User: A phenylalanine sits in a loop of the putative mRNA interferase YoeB from Cytophagales, within the site this antibody Fv is modelled against.

The target sequence is: MKSQRSVKRDITFSLKALGDLQSWMTENPKIAQKIAEFAEECARTPFDGKGKPEPLKHGIYKTYWSRRLETGHRFIYKVDDSAVYIASCKGHYDDK

The starting Fv is: VH: EVQLVESGGVLVKPGGSLKLSCAASGFTFNRYAMSWVRQTPEKRLEWVATITHNSDNIYYTDDVKGRFTVSRDNARNNLFLQMSHLRSEDTGIYYCSRRDFNPVFAFWGRGTTLTVSS VL: DIQMTQSPTSLSVSVGETVTITCRISENIDINLAWYQQKEGKSPQLLVYAADNLADGVPSRFSGSGSGTQYSLKINSLQSEDFGNYYCQHSKSYPFTFGGGTKVEIK

Predicted starting complex, target first:
Amino acid sequence: MKSQRSVKRDITFSLKALGDLQSWMTENPKIAQKIAEFAEECARTPFDGKGKPEPLKHGIYKTYWSRRLETGHRFIYKVDDSAVYIASCKGHYDDK
Amino acid sequence: EVQLVESGGVLVKPGGSLKLSCAASGFTFNRYAMSWVRQTPEKRLEWVATITHNSDNIYYTDDVKGRFTVSRDNARNNLFLQMSHLRSEDTGIYYCSRRDFNPVFAFWGRGTTLTVSS
Amino acid sequence: DIQMTQSPTSLSVSVGETVTITCRISENIDINLAWYQQKEGKSPQLLVYAADNLADGVPSRFSGSGSGTQYSLKINSLQSEDFGNYYCQHSKSYPFTFGGGTKVEIK
């Protein structure tokens, strides 16, 4: 069996993303919980997992990643060795 | 301008110990994970170790575990690699590198040469 | 560990020619692939990150492409300063591994 490594990252919300999370806590707490679950999973496996993770190719989020929260809403993030950086977790972007 | 300057590479006998240093400038050092990468005489590149911005997480390639310890001094902008039980296969040029998003080796130092030989 | 197979191992080309270097990977790394250039006697330098994004200051004659398990670096209209070694590297998960390198020699 091949050796596996556990990777741990901090979770960082932009002010916009934190505001999005706060809004979801009032509007639909299930989505707020999903955001927390995505953040936790991204800290370990940023490129695989729930919400169909995919890289973004255009616009202000070029080279960021996206996971699907809900119809019309995305969890947008980037990652390095230290942290997951959550840029937005409400609304949709145009990747084209 | 980002600058990374490694030092401490010398000739060491097998079984010996050595500490490498990397002085960093031109960026906010405590915001970035840092890595050591070595280049063998055959020109292969091998990742050695990565330490997160605050030292909370440290990762090593398998063949150096238990022999090498990476550390950093964020107050003085220094990265270190403490090596022990050195082997001839540890011979190479050791580069200090700043990690970046999409985790890549975005900036590299000039390198310091370690030779492990009888 | 993720295996990286880089081809060709070496090539000899004339100034103005187009060069393509290929990197095959043992598993899907999505776009978590970088390319580095190392000129003779110098340190490696980042050329491409996230498969197809040029690092700052890299001439537009360089381009990256690919997805999944196969990626390429293309040098259009190769210049004399482009000789050296080229390495691919995945950033999917630890341990990070490099391709074996491609030596590009100018005729």

How should I read what follows?

Advisor: Structures and binding changes alike come from computation, not laboratory measurement. Numbering is sequential along each chain. Antibody residues are marked heavy or light, and all others are the target's. Each candidate is built on the running best and compared with it.

User: Light A50 has no steady contact, while light Y94 rests on V7 and hydrogen-bonds to D81. Would you expect light A50E with light Y94S to destabilise the complex?

Advisor: Yes, it is likely much destabilised, and no reliable pose emerges. Serine probably cannot span V7 and D81, though the added charge could also be responsible.

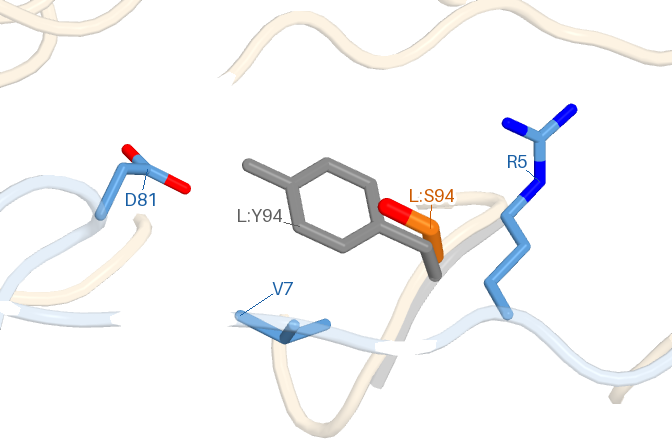
Light Y94S overlaid on the earlier pose near R5, V7 and D81, with the old side chain gray, the new one orange and target residues blue. Only one of the repeated predictions is pictured each time, with dashes for its possible hydrogen bonds; some don't hold up in repeat predictions, and the text doesn't count them.

User: Heavy A33 lies against D81, and light N53 grazes K62 and T63. Do heavy A33T and light N53W push affinity up or down?

Advisor: Far down, by prediction, with no dependable pose. Both mutations add bulk, so either might crowd the interface.

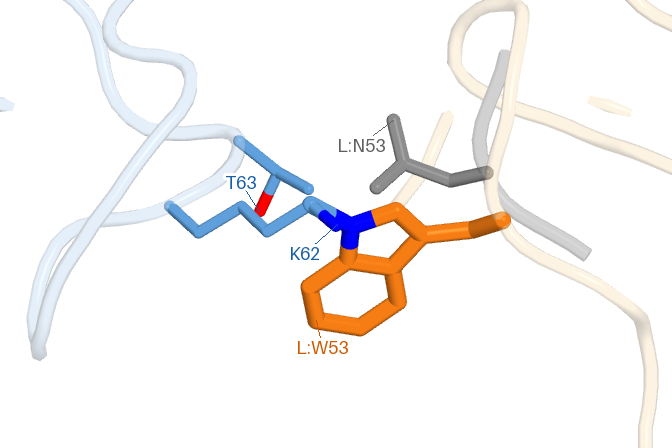
Light N53W with the target's K62 and T63.

User: Heavy F101, in CDR-H3, nestles against K78, D80 and Y85. What's the likely effect of heavy F101W?

Advisor: Likely a large loss in binding. Tryptophan keeps K78 and reaches T63 but leaves D80 and Y85, suggesting that the larger ring cannot sit in the same place.

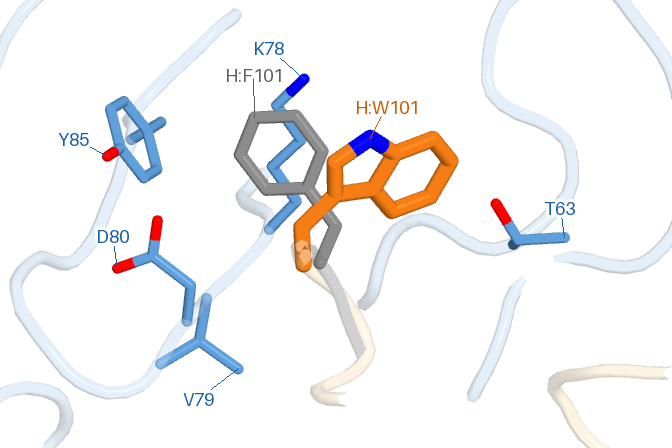
Heavy F101W among T63, K78, V79, D80 and Y85.

User: Heavy N57 hydrogen-bonds to the K8 backbone. Say we engineer in heavy N57V: gain, loss or no real change?

Advisor: A predicted loss. Valine only brushes K8, and its side chain cannot hydrogen-bond, which may be the cost. Heavy Y59 gains a bond to the V7 backbone, but heavy T50 and T52 lose D81 and S82.

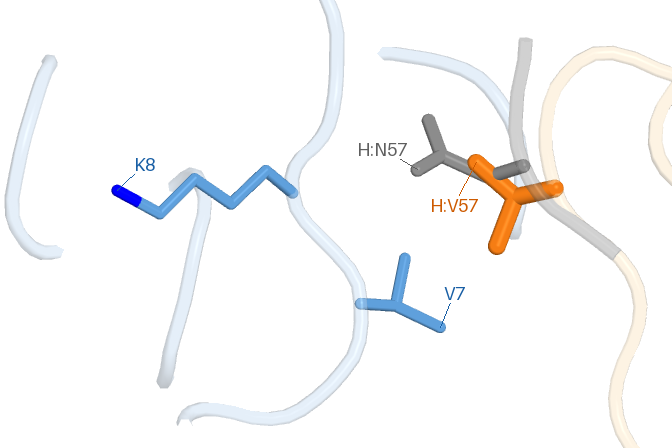
Heavy N57V beside V7 and K8.

User: What would you expect heavy F101H to do to binding, given that ring's contacts with K78, D80 and Y85?

Advisor: Probably weaken it. Histidine touches and hydrogen-bonds to T63 instead. A smaller, polar ring seems a poor substitute against Y85 and the hydrocarbon stretch of K78.

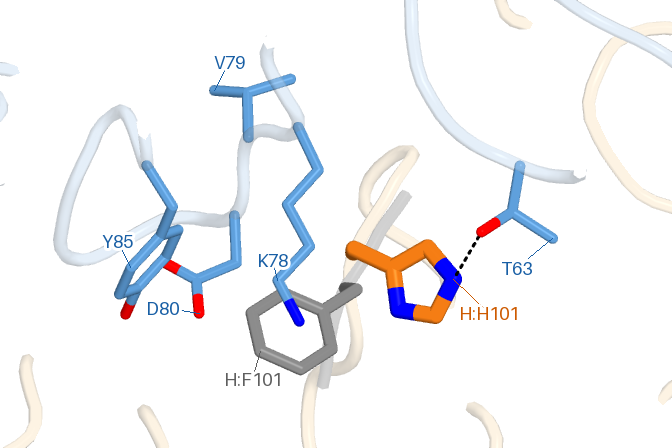
Heavy F101H with T63, K78, V79, D80 and Y85.

User: Heavy Y59 leans on V7 and bonds to the K8 backbone, and light Y49 touches T63. Would heavy Y59F plus light Y49W destabilise the complex?

Advisor: Yes, it is likely destabilised. The rings keep V7 and T63, and light D1 gains a salt bridge with K2. However, the K8 bond goes, as do the contacts of heavy T50 and T52. Neither mutation can be blamed individually.

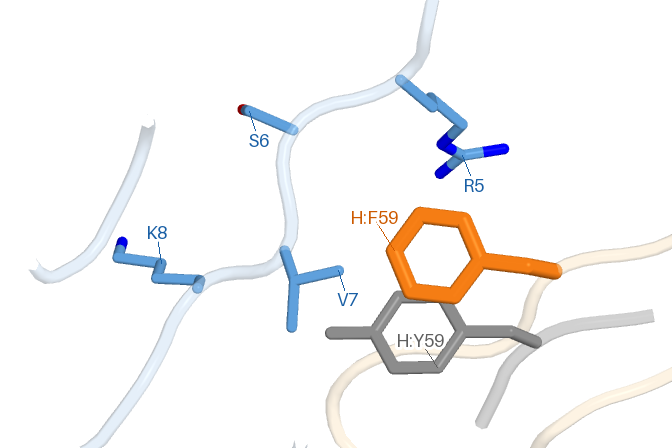
Heavy Y59F alongside R5, S6, V7 and K8.

User: In CDR-L1, light I31 touches P55 and light N32 touches F47. Which way do light I31L and light N32F move affinity?

Advisor: Up, by prediction, and this candidate becomes the running best. The leucine meets F47, and the phenylalanine covers P46 and F47. Heavy N102 also reaches F47, light A50 meets W65 and light N53 meets P55, while heavy A33, T50 and T52 lose contacts. Burying this hydrophobic patch plausibly helps, though the mutations share the credit.

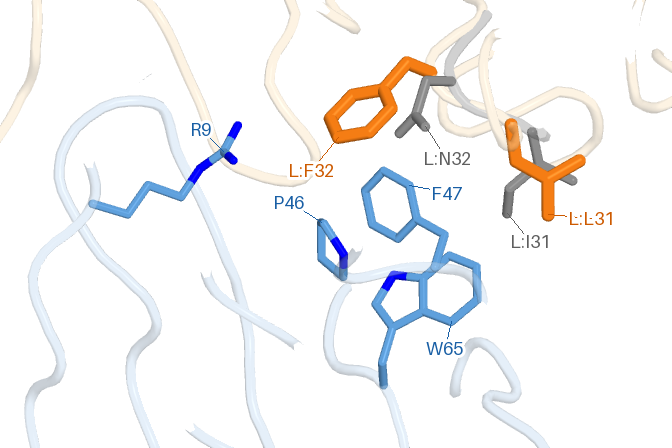
Light N32F and I31L near R9, P46, F47 and W65, with the old binder overlaid on the new pose.

User: Heavy R31 skims D80, and heavy Y59 still holds V7 and the K8 backbone. What's the likely effect of heavy R31Y with heavy Y59W?

Advisor: Likely a large loss, leaving no trustworthy pose. Removing a positive charge near an aspartate could hurt, as could the bulkier tryptophan.

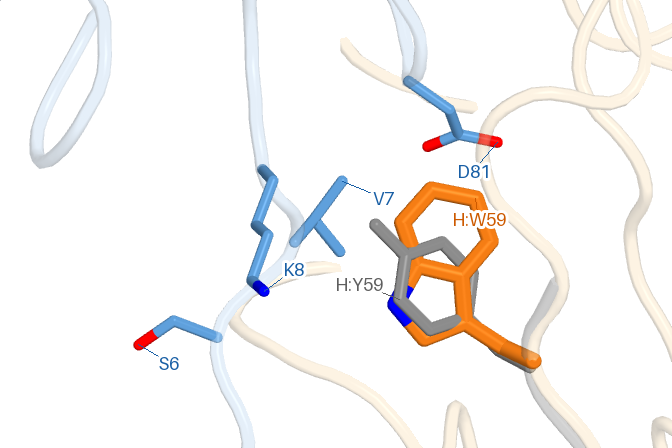
Heavy Y59W overlaid on the earlier pose near S6, V7, K8 and D81.

User: Say heavy F101G removes the ring lying against K78, D80 and Y85. Gain, loss or no real change?

Advisor: A large predicted loss, without a settled pose. Glycine presumably leaves that surface uncovered and may loosen the loop.

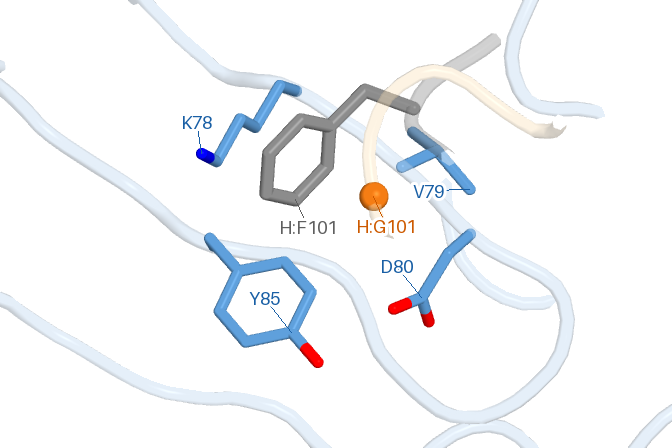
Heavy F101G with K78, V79, D80 and Y85.

User: Heavy D100 grazes D80, and light D30 sits near the like-charged D48. What would heavy D100Y with light D30Y do to binding, if anything?

Advisor: Probably weaken it greatly, and the pose becomes uncertain. Removing like charges might seem helpful, so the contacts don't explain this.

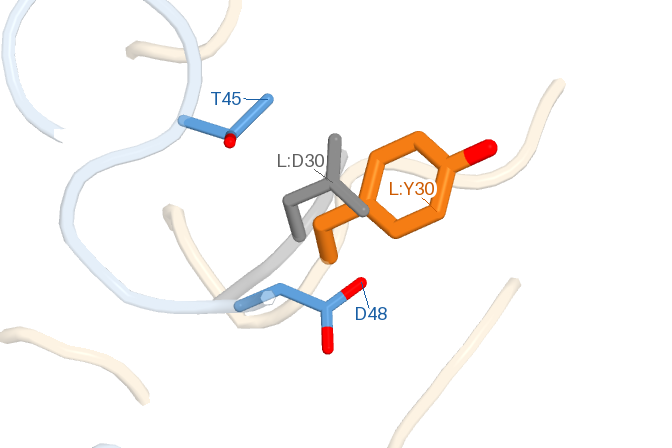
Light D30Y overlaid on the earlier pose near T45 and D48.

User: Would heavy F101D, replacing the ring against K78, D80 and Y85, destabilise the complex?

Advisor: Yes, likely severely, with no convincing pose. Aspartate could in principle pair with K78, but it gives up the ring's packing and may repel D80.

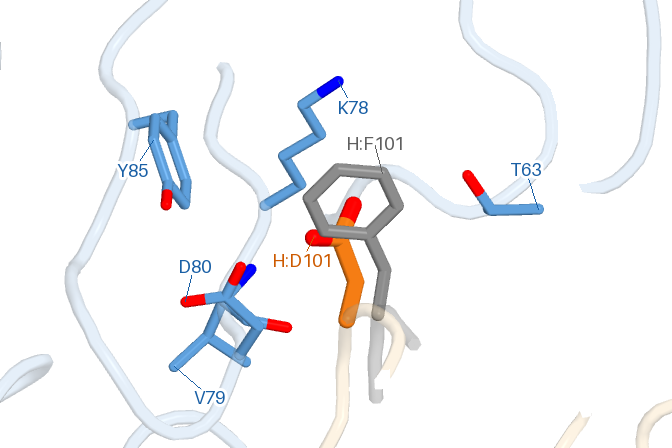
Heavy F101D overlaid on the earlier pose among T63, K78, V79, D80 and Y85.

User: Heavy Y59 has its V7 contact and K8 backbone bond. Does heavy Y59F alone push affinity up or down?

Advisor: Up, the prediction says, so it joins the two light mutations in the running best. The ring now lies against R5. Heavy D62 trades its R5 salt bridge for a bond to the S3 backbone, light D1 meets K2 and light D30 meets T45. Heavy H53 loses a bond to S82, and heavy R99 loses packing on D81.

Dropping the hydroxyl may let the target's N-terminal stretch settle differently. The earlier candidate with this mutation also carried light Y49W and lacked the CDR-L1 changes, and either difference could explain its loss.

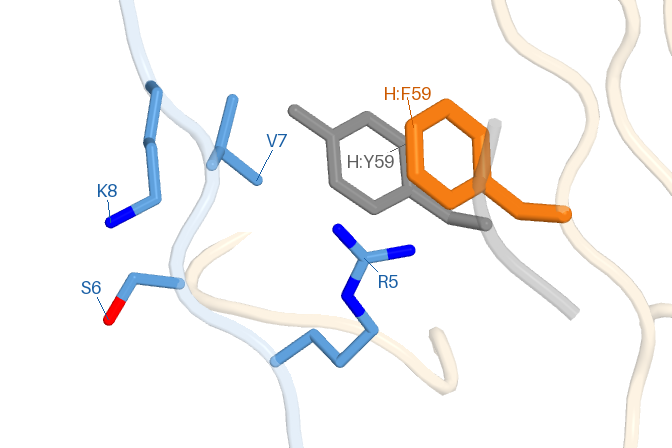
Heavy Y59F next to R5, S6, V7 and K8.

User: Heavy F59 rests on R5. Light Y94 touches R5 and V7 and shares a backbone hydrogen bond with R5. What's the likely effect of heavy F59H with light Y94F?

Advisor: Likely no real change, so the running best stays. The histidine only grazes R5, and heavy D62 loses contacts with K2 and S3, while light N53 gains P55. Light F94 keeps V7 and the backbone bond, suggesting that the hydroxyl is dispensable here.

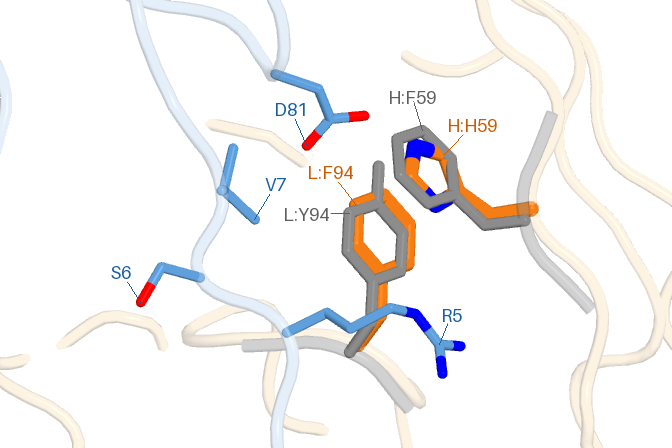
Light Y94F and heavy F59H with R5, S6, V7 and D81.

User: Heavy R99 forms a salt bridge with D81, and heavy F101 covers K78, D80 and Y85. With heavy R99Y and heavy F101W, is it gain, loss or no real change?

Advisor: A large predicted loss, with no firm pose. Tyrosine cannot form the salt bridge, but the tryptophan already fared badly alone, so the arginine's share is unclear.

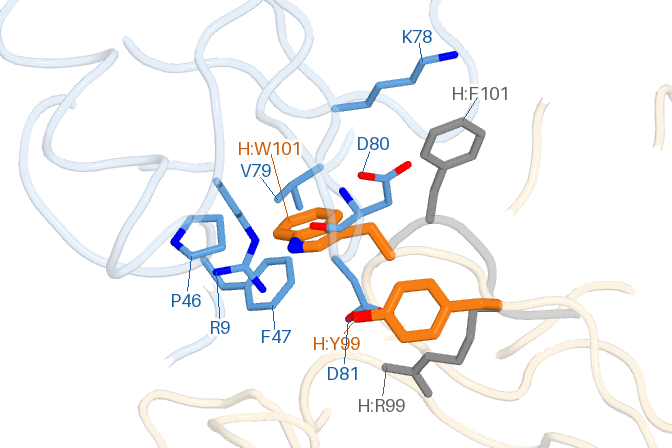
Heavy F101W and R99Y overlaid on the earlier pose near R9, P46, F47, K78, V79, D80 and D81.

User: Heavy N102 touches F47, hydrogen-bonds to W65 and pairs backbones with V79. What would you expect from heavy N102H?

Advisor: Probably much weaker binding. The pose shifts, histidine touches T63 instead, and heavy D62 and light D1 lose contacts at the target's N-terminus. The ring may be too large for a spot where a compact amide fits.

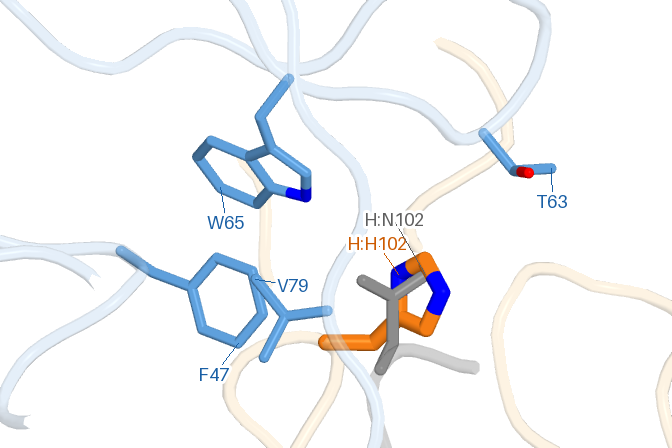
Heavy N102H among F47, T63, W65 and V79.

User: Light N53 just brushes P55 and W65. Would light N53G destabilise the complex?

Advisor: Yes, likely by a lot. Glycine makes no steady contact and the pose shifts. Heavy N102 and light Y49 reach T63, but contacts with K2, S3 and T45 are lost, and light D30 nears the like-charged D48. The asparagine's faint contacts don't explain so large an effect, though glycine might loosen CDR-L2.

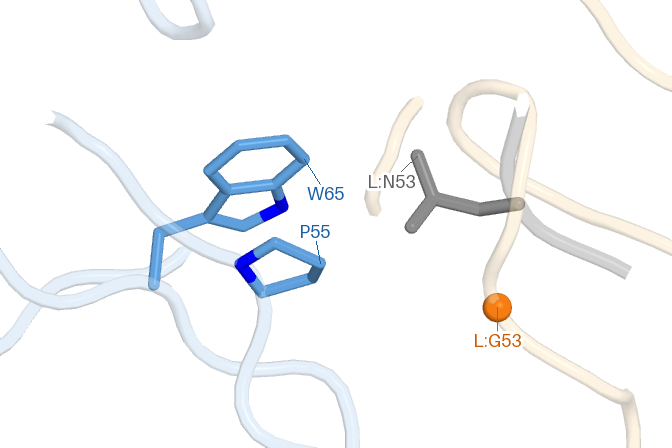
Light N53G beside P55 and W65.

User: Which design comes out best overall?

Advisor: The one carrying light I31L, light N32F and heavy Y59F. It has a confidently modelled interface and is predicted to bind better than the start.

Its sequence is: VH: EVQLVESGGVLVKPGGSLKLSCAASGFTFNRYAMSWVRQTPEKRLEWVATITHNSDNIFYTDDVKGRFTVSRDNARNNLFLQMSHLRSEDTGIYYCSRRDFNPVFAFWGRGTTLTVSS VL: DIQMTQSPTSLSVSVGETVTITCRISENIDLFLAWYQQKEGKSPQLLVYAADNLADGVPSRFSGSGSGTQYSLKINSLQSEDFGNYYCQHSKSYPFTFGGGTKVEIK

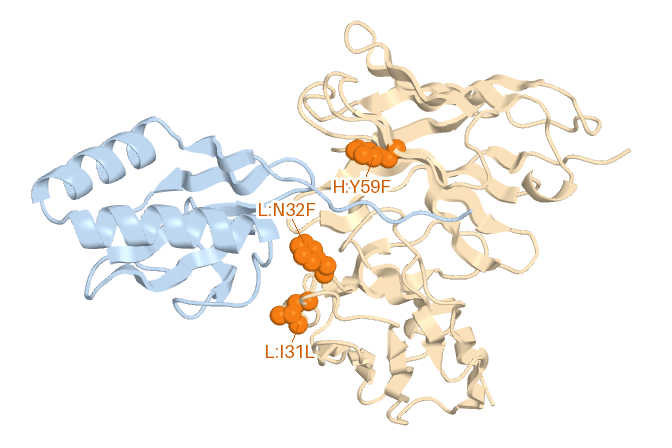
The final complex, with the target pale blue, the binder pale orange and the side chains that differ from the start as orange spheres.

User: What does this target want from a binder?

Advisor: The predictions favor phenylalanine at heavy 101 against K78, D80 and Y85, and a compact asparagine at heavy 102 beside F47, W65 and V79. They favor hydrophobic cover for P46 and F47, supplied jointly by light L31 and F32. Along R5 and V7, they favor rings at heavy 59 and light 94, with phenylalanine preferred to tyrosine at heavy 59 once CDR-L1 is changed. Heavy R99 keeps its salt bridge with D81, although its contribution is never isolated.

They disfavor larger, smaller or charged replacements at heavy 101, histidine at heavy 102, valine at heavy 57 and glycine at light 53. Every candidate that introduces a tryptophan is also predicted to lose binding.